The surface in question on HpaR, the homoprotocatechuate degradation operon regulator from Vibrionaceae, is mostly helical, with adjoining strands and loops, and it mixes nonpolar side chains with small polar and charged ones. A 67-residue minibinder was varied against this target, each design being made from the best one so far, the parent sequence. All structures and effects on binding described here came from computation rather than experiment.

Target sequence: MTKYENSLPLQLLKARDIAMHFFRPILAENELTEQQWRILRVVDTKGPMDLSTLSKETCILSPSLTGIISRLEIQGLVTKQKSAQDGRQFYIHMTERATALVEQLRPQIEQQYVALKEALGDRKYQQLSELLNELIAIQSK

Starting binder: MKGIKDLTPEEYERLRILAIPTYLNPDDNDPDPEPSKEVAKMSEDEKYVLMEVMAYIAKNHPEEFNQ

In silico complex, binder last:
Amino acid sequence: MTKYENSLPLQLLKARDIAMHFFRPILAENELTEQQWRILRVVDTKGPMDLSTLSKETCILSPSLTGIISRLEIQGLVTKQKSAQDGRQFYIHMTERATALVEQLRPQIEQQYVALKEALGDRKYQQLSELLNELIAIQSK
Amino acid sequence: MKGIKDLTPEEYERLRILAIPTYLNPDDNDPDPEPSKEVAKMSEDEKYVLMEVMAYIAKNHPEEFNQ
């Protein structure tokens, strides 16, 4: 099984699943999916953005975002607002309820990052993160 | 961008047919989802109108989502 045992894409998919195990219970308890949380975290960190930019930043394809954003809007967690710069584009904004939710969850999420770092080791965690950033940068070059 | 109020009844019906399955079956937990082919053909502006149709249905005709 040399080909499949050495498959980096499969290794990354499995590693992502293990890492997300630390966060899924917190998200489920708050009625959030993994992709909903990813969207909220990106908008919280980088500010409002249009659908195309959000797709790139979250790694969620734009057709899939339409349903996810609609559910978030109906839940009162995001709004669509006109861009001040381009009146033809709508930007996705977090609501005050979403901002409060992210702040409420922050200590619990940080606790899980501590647990993950302890499980892998702080040094290995940092080394892994640096190597992943190098891999991600290959597409930029 | 045109909003939901600028749609003809025919345009609204076409978007409603797409809106219902898109809303009911989002790829929220799939890390690598296969996107809807129909929605993938839409421009960014059209996707925003689709989202407006979903919000309208959720507010005014929630029984169409069978929740």

The first design carried P26A, in a binder loop, and predicted affinity stayed about the same. The starting binder could not be placed reliably on the target, so there were no earlier contacts to compare. Ala26 lay against target Gly67 and Ile68, but this brought no clear benefit and the replacement was not kept.

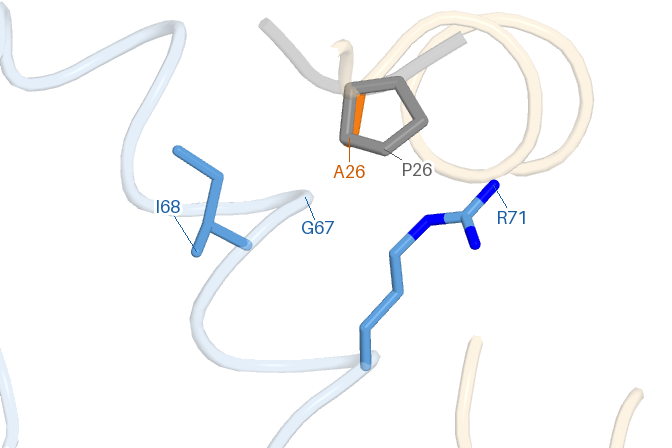
P26A near target Gly67, Ile68 and Arg71, with the old side chain in gray, the new one in orange and target residues in blue. These views use one predicted model apiece and draw its polar contacts as dashes; the description keeps to bonds found in a majority of the models.

P31D also left the modelled interaction essentially unchanged. It traded a rigid loop proline for a more flexible, negatively charged residue, but the binder's position remained uncertain and the parent sequence stood.

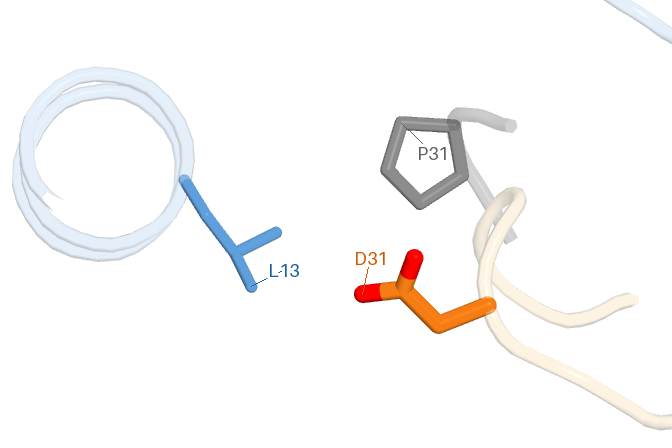
P31D with target Leu13, the old binder overlaid on the new pose.

Together, K47T, Y48F and M51N in binder helix 3 were predicted to weaken binding. No dependable contacts were available to explain this. Threonine and asparagine are relatively poor helix formers, which may have mattered, but their effects could not be separated from the loss of the tyrosine hydroxyl.

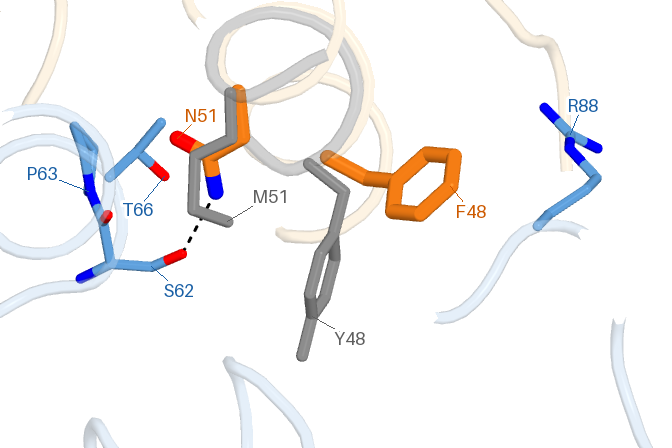
Y48F and M51N with target Ser62, Pro63, Thr66 and Arg88, the old binder overlaid on the new pose.

M1V, at the binder's N terminus, made no real difference to predicted affinity. Val1 rested against target Arg88, apparently to little effect, and methionine was retained.

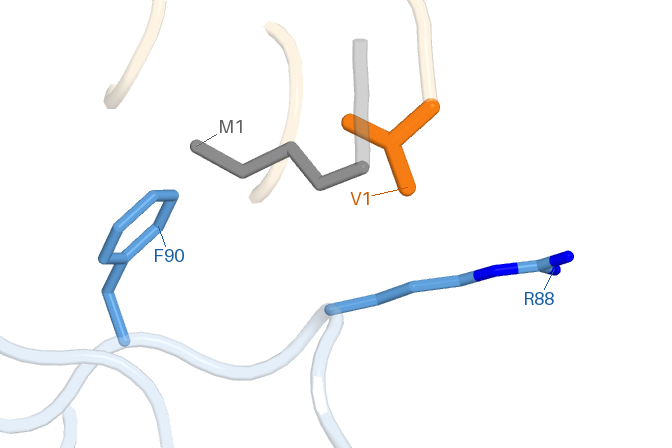
M1V near target Arg88 and Phe90.

With Y48H alone, the modelled interaction got weaker. Neither version had a well-defined placement, so it could only be inferred that this helix 3 position preferred tyrosine's larger, more hydrophobic ring to an imidazole.

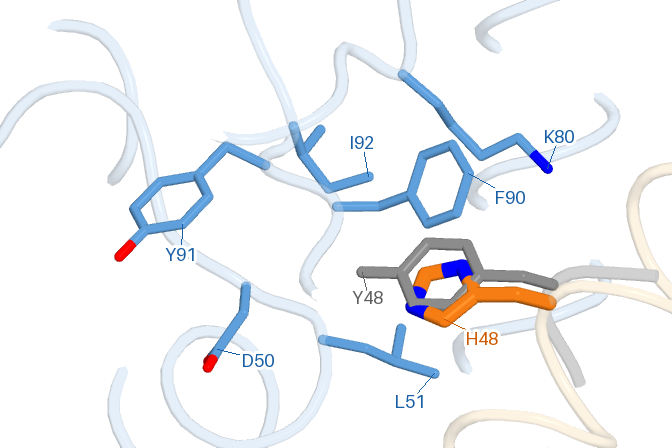
Y48H near target Asp50, Leu51, Lys80, Phe90, Tyr91 and Ile92.

Predicted affinity decreased with Y23R as well. An aromatic side chain in binder helix 1 became a flexible, positive one, but with the complex still uncertain, the loss could not be traced to a particular contact.

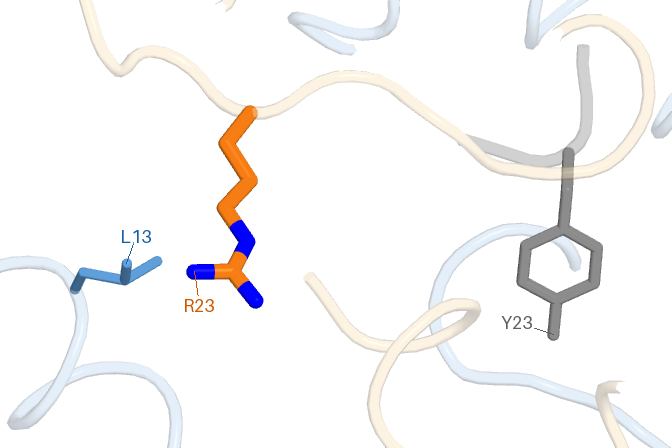
Y23R with target Leu13, the old binder overlaid on the new pose.

Back in helix 3, M51Y was predicted to weaken binding. Again there was no trustworthy pose to inspect. A rigid ring may have been harder to accommodate than methionine, which can bend to fit its surroundings.

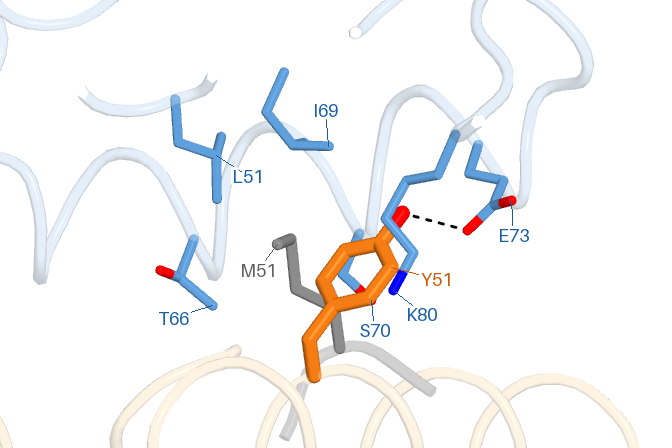
M51Y near target Leu51, Thr66, Ile69, Ser70, Glu73 and Lys80.

The design combining E44D, D45E and K47E had about the same predicted affinity as the parent sequence and was set aside. These helix 3 replacements shortened one acidic side chain, lengthened another and reversed the charge at position 47, without settling the binder onto a site.

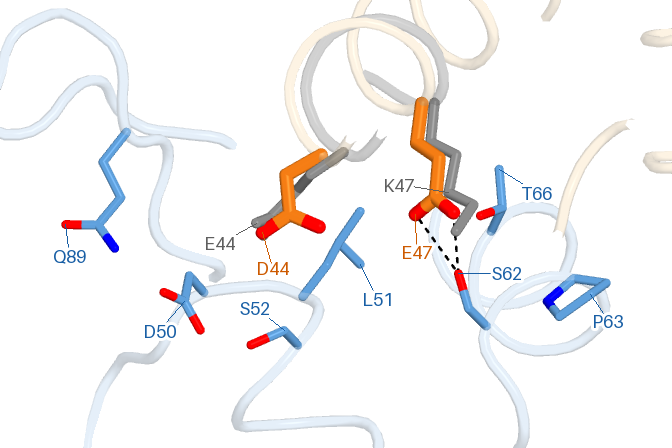
K47E and E44D near target Asp50, Leu51, Ser52, Ser62, Pro63, Thr66 and Gln89.

M51A made the modelled interaction weaker, and the placement stayed unresolved. Alanine suits helices well, so lost side-chain packing was a likelier cause than a disrupted helix. Both a smaller and a bulkier residue had now fared worse than binder Met51.

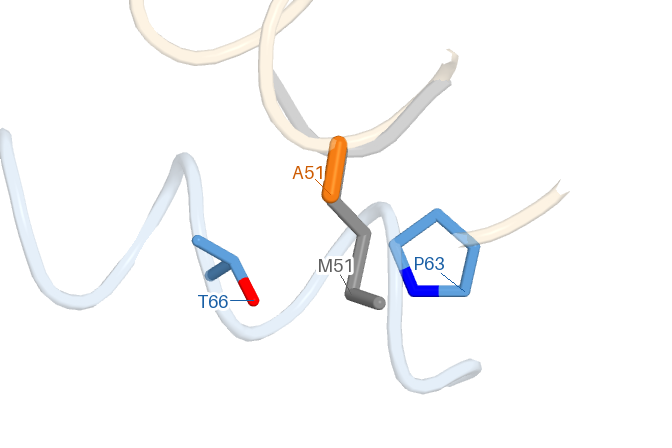
M51A with target Pro63 and Thr66, the old binder overlaid on the new pose.

With L24I, K47L and A55G, predicted affinity increased. The binder now adopted a well-defined pose, in which Leu47 of helix 3 nestled against target Leu51, Ser62, Pro63 and Thr66. Ile24 in helix 1 only grazed target Arg71, and Gly55 in helix 3 made no consistent contact. Leucine plausibly suited this partly nonpolar patch better than the charged or polar residues tried there earlier, although no design isolated its contribution. All three replacements entered the parent sequence.

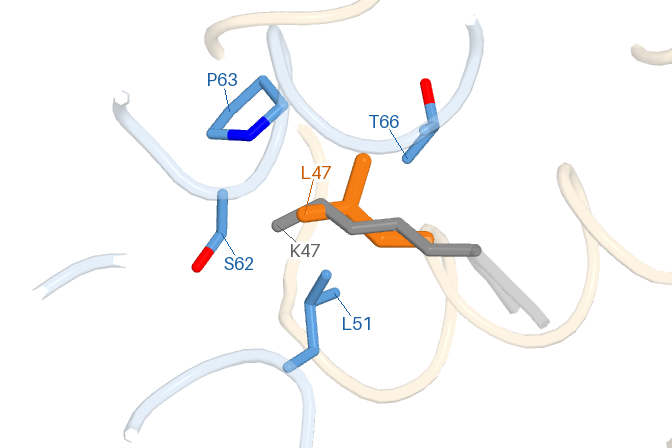
K47L near target Leu51, Ser62, Pro63 and Thr66.

P33F, in binder helix 2, was predicted to leave binding much as it was. Pro33 had sat against target Gln35, Ile60 and Ser64, with a hydrogen bond from its backbone to Ser64, whereas Phe33 merely brushed Ser64. Binder Pro31 also lost its backbone hydrogen bond to target Arg38, and binder Val39 came away from target Pro63. The contacts did not explain why these losses cost so little. Pro33 stayed.

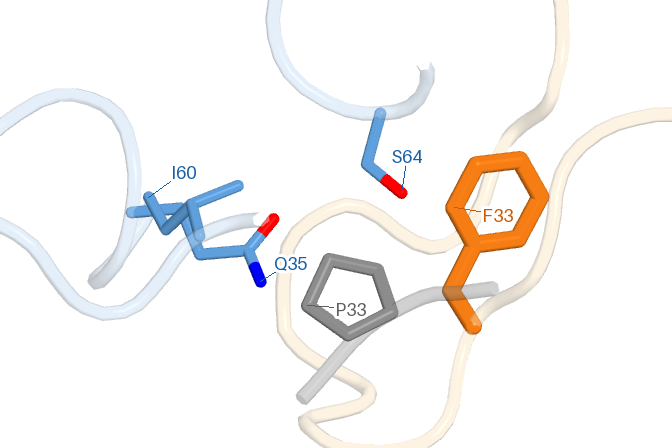
P33F near target Gln35, Ile60 and Ser64.

In the same helix, P35T made the modelled interaction stronger. Pro35 had touched target Pro63, while Thr35 had no lasting contact with the target, so the benefit was probably indirect. The pose shifted, letting binder Asp28 hydrogen-bond to target Thr33 and lie against Gln35 and Ile68. In exchange, the backbones of binder Asp30 and Pro31 gave up hydrogen bonds to target Gln35 and Arg38, respectively, and Pro31 left target Arg16. Removing proline's backbone constraint may have allowed the rearrangement. P35T was carried forward.

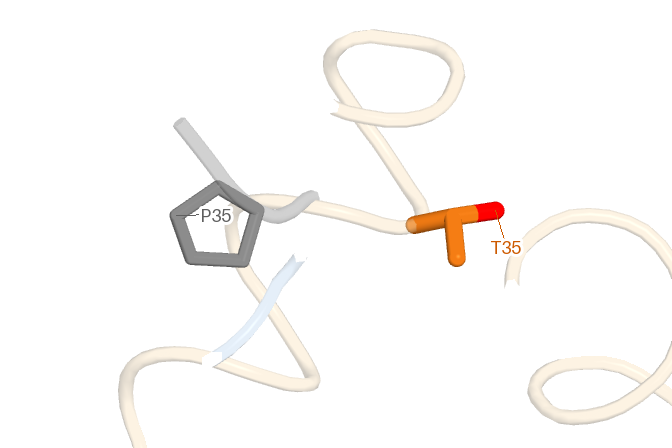
P35T, with the old binder overlaid on the new pose and no target residue near enough to draw.

Predicted affinity decreased sharply with V39I, Y48E and M51F, and the binder no longer had a reliable pose. In the parent sequence, Val39 of helix 2 met target Ser62 and Pro63. Binder Tyr48 lay against target Leu51, Lys80 and Phe90 and hydrogen-bonded to the Phe90 backbone, while binder Met51 fitted among target Leu51, Thr66, Ile69 and Lys80. Glutamate was probably a poor substitute for a ring in such nonpolar surroundings, but any of the three replacements could have contributed.

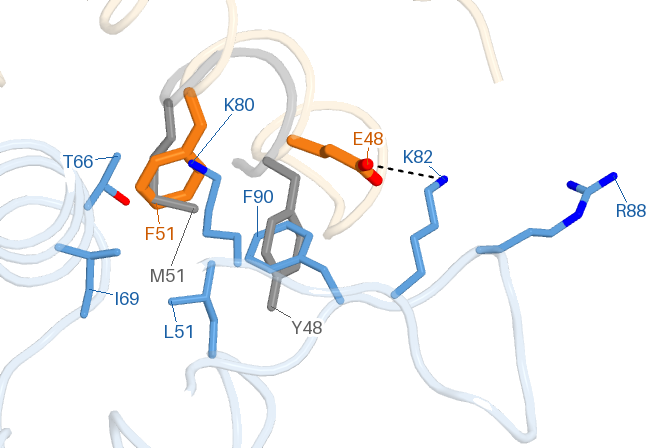
M51F and Y48E near target Leu51, Thr66, Ile69, Lys80, Lys82, Arg88 and Phe90.

The combination of T22N, D30W and E44Y was predicted to weaken binding greatly. Binder Asp30, in the loop, had hydrogen-bonded to target Ser64 through both side chain and backbone, whereas Trp30 only skimmed Leu61, Pro63 and Ser64. Binder Glu44 had accepted hydrogen bonds from the backbone of target Leu51 and Ser52, and Tyr44 touched those residues without the bonds. Position 22 in helix 1 was marginal before and after. Binder Asp28 also lost target Thr33 and Ile68, although binder Pro26 and Pro31 gained some packing. The lost hydrogen bonds likely outweighed any relief from removing Glu44's negative charge beside target Asp50.

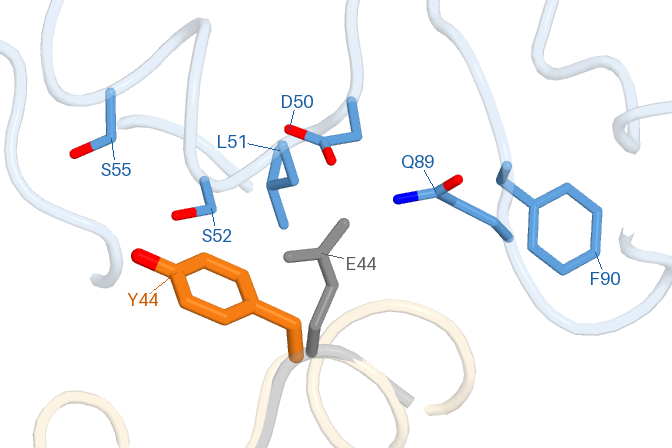
E44Y near target Asp50, Leu51, Ser52, Ser55, Gln89 and Phe90.

With M51F on its own, the modelled interaction got much weaker. Phe51 kept methionine's partners on the target, Leu51, Thr66, Ile69 and Lys80, and added Ser70 and Phe90. New contacts appeared elsewhere too, including binder Asp45 with target Arg88 and binder Tyr48 with target Lys82. However, binder Glu44 lost its packing against target Asp50 and Leu51 and its hydrogen bond to the Leu51 backbone. The ring may have nudged helix 3 out of its seat, a reminder that touching more residues need not mean a better fit.

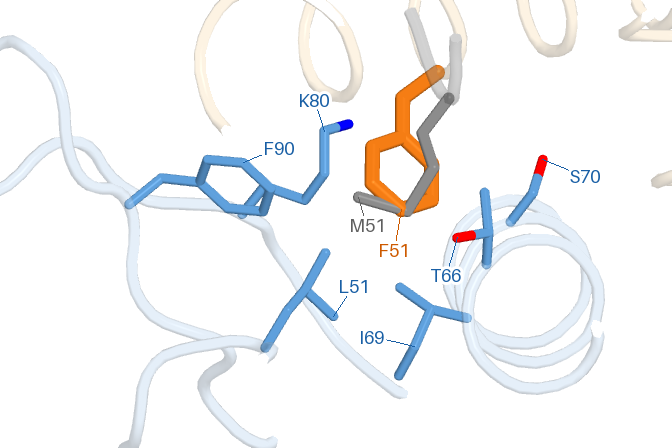
M51F near target Leu51, Thr66, Ile69, Ser70, Lys80 and Phe90.

N29Q, in the binder loop, produced a large increase in predicted affinity. The backbone of Asn29 had hydrogen-bonded to target Ser64, which Gln29 hardly reached, so the local contact did not account for the gain. Nearby, binder Asp27 took over from Asp28 in hydrogen-bonding to target Thr33 and packing against Thr33 and Gln35. Asparagine and glutamine favor different backbone conformations, so the replacement may have rearranged the loop to present a better-placed aspartate. This design became the parent sequence.

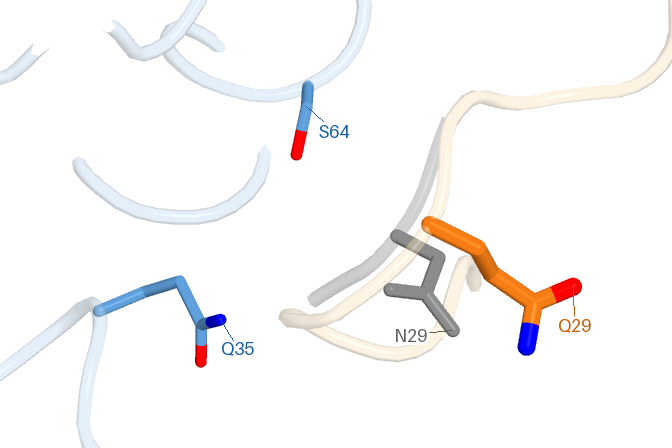
N29Q near target Gln35 and Ser64.

Y23F, L47I and L50Y together were predicted to weaken binding substantially. Phe23 preserved tyrosine's contacts with target Ser70 and Arg71, including the hydrogen bond from its backbone, and added Ile74. Binder position 50 only grazed target Thr66 with either side chain. Ile47 kept target Leu51 but lost Ser62 and Thr66, and binder Asp27 let go of Thr33 and Gln35, while binder Met1 picked up target Lys82, Arg88 and Gln89. Isoleucine branches closer to the backbone than leucine and may have covered the patch less well, though its effect was not isolated.

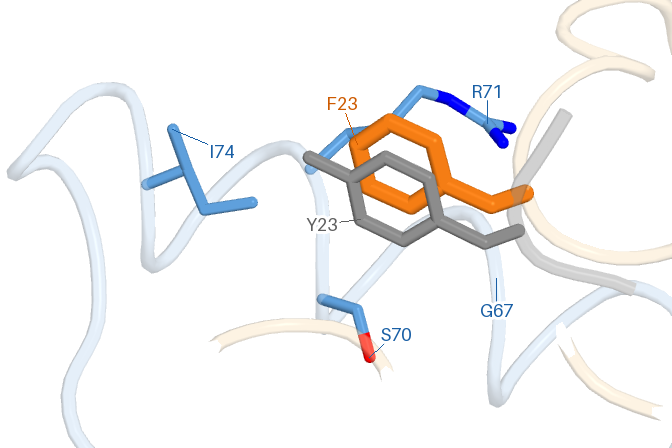
Y23F near target Gly67, Ser70, Arg71 and Ile74.

The best design overall was therefore the one carrying L24I, N29Q, P35T, K47L and A55G. It had a confidently modelled interface and was predicted to bind far more strongly than the starting binder.

Final binder: MKGIKDLTPEEYERLRILAIPTYINPDDQDPDPETSKEVAKMSEDELYVLMEVMGYIAKNHPEEFNQ

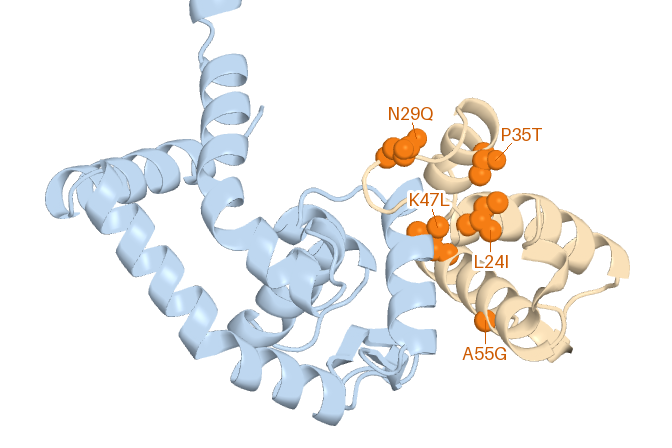
The whole final complex, with the target in pale blue, the binder in pale orange and side chains that differ from the start as orange spheres.

Taken together, the predictions favored a nonpolar face on binder helix 3 with closely fitting shapes. That meant leucine at 47 against target Leu51, Ser62 and Thr66, tyrosine at 48 to pack and to hydrogen-bond to the target Phe90 backbone, and flexible methionine at 51. Binder Met54 and Ala58 extended this face along the target helix from Thr66 to Ile74, and binder Pro31, Ser36 and Val39 gathered around target Pro63.

Around that core, the models favored acidic hydrogen-bond acceptors. Binder Glu44 engaged target Leu51 and Ser52 despite the neighboring Asp50, while binder Asp27 bonded to target Thr33 and Gln36 and formed a salt bridge with Arg71. That arginine was also held by the backbones of binder Tyr23 and Asn25. Gln29 and Thr35 in the binder appeared to help indirectly, by positioning the loop.

The predictions argued against alanine or an aromatic ring at binder position 51, histidine at 48 and arginine at 23. Less certainly, since the evidence came from combined replacements, they also disfavored isoleucine at 47, glutamate at 48 and bulky aromatics in place of Asp30 and Glu44.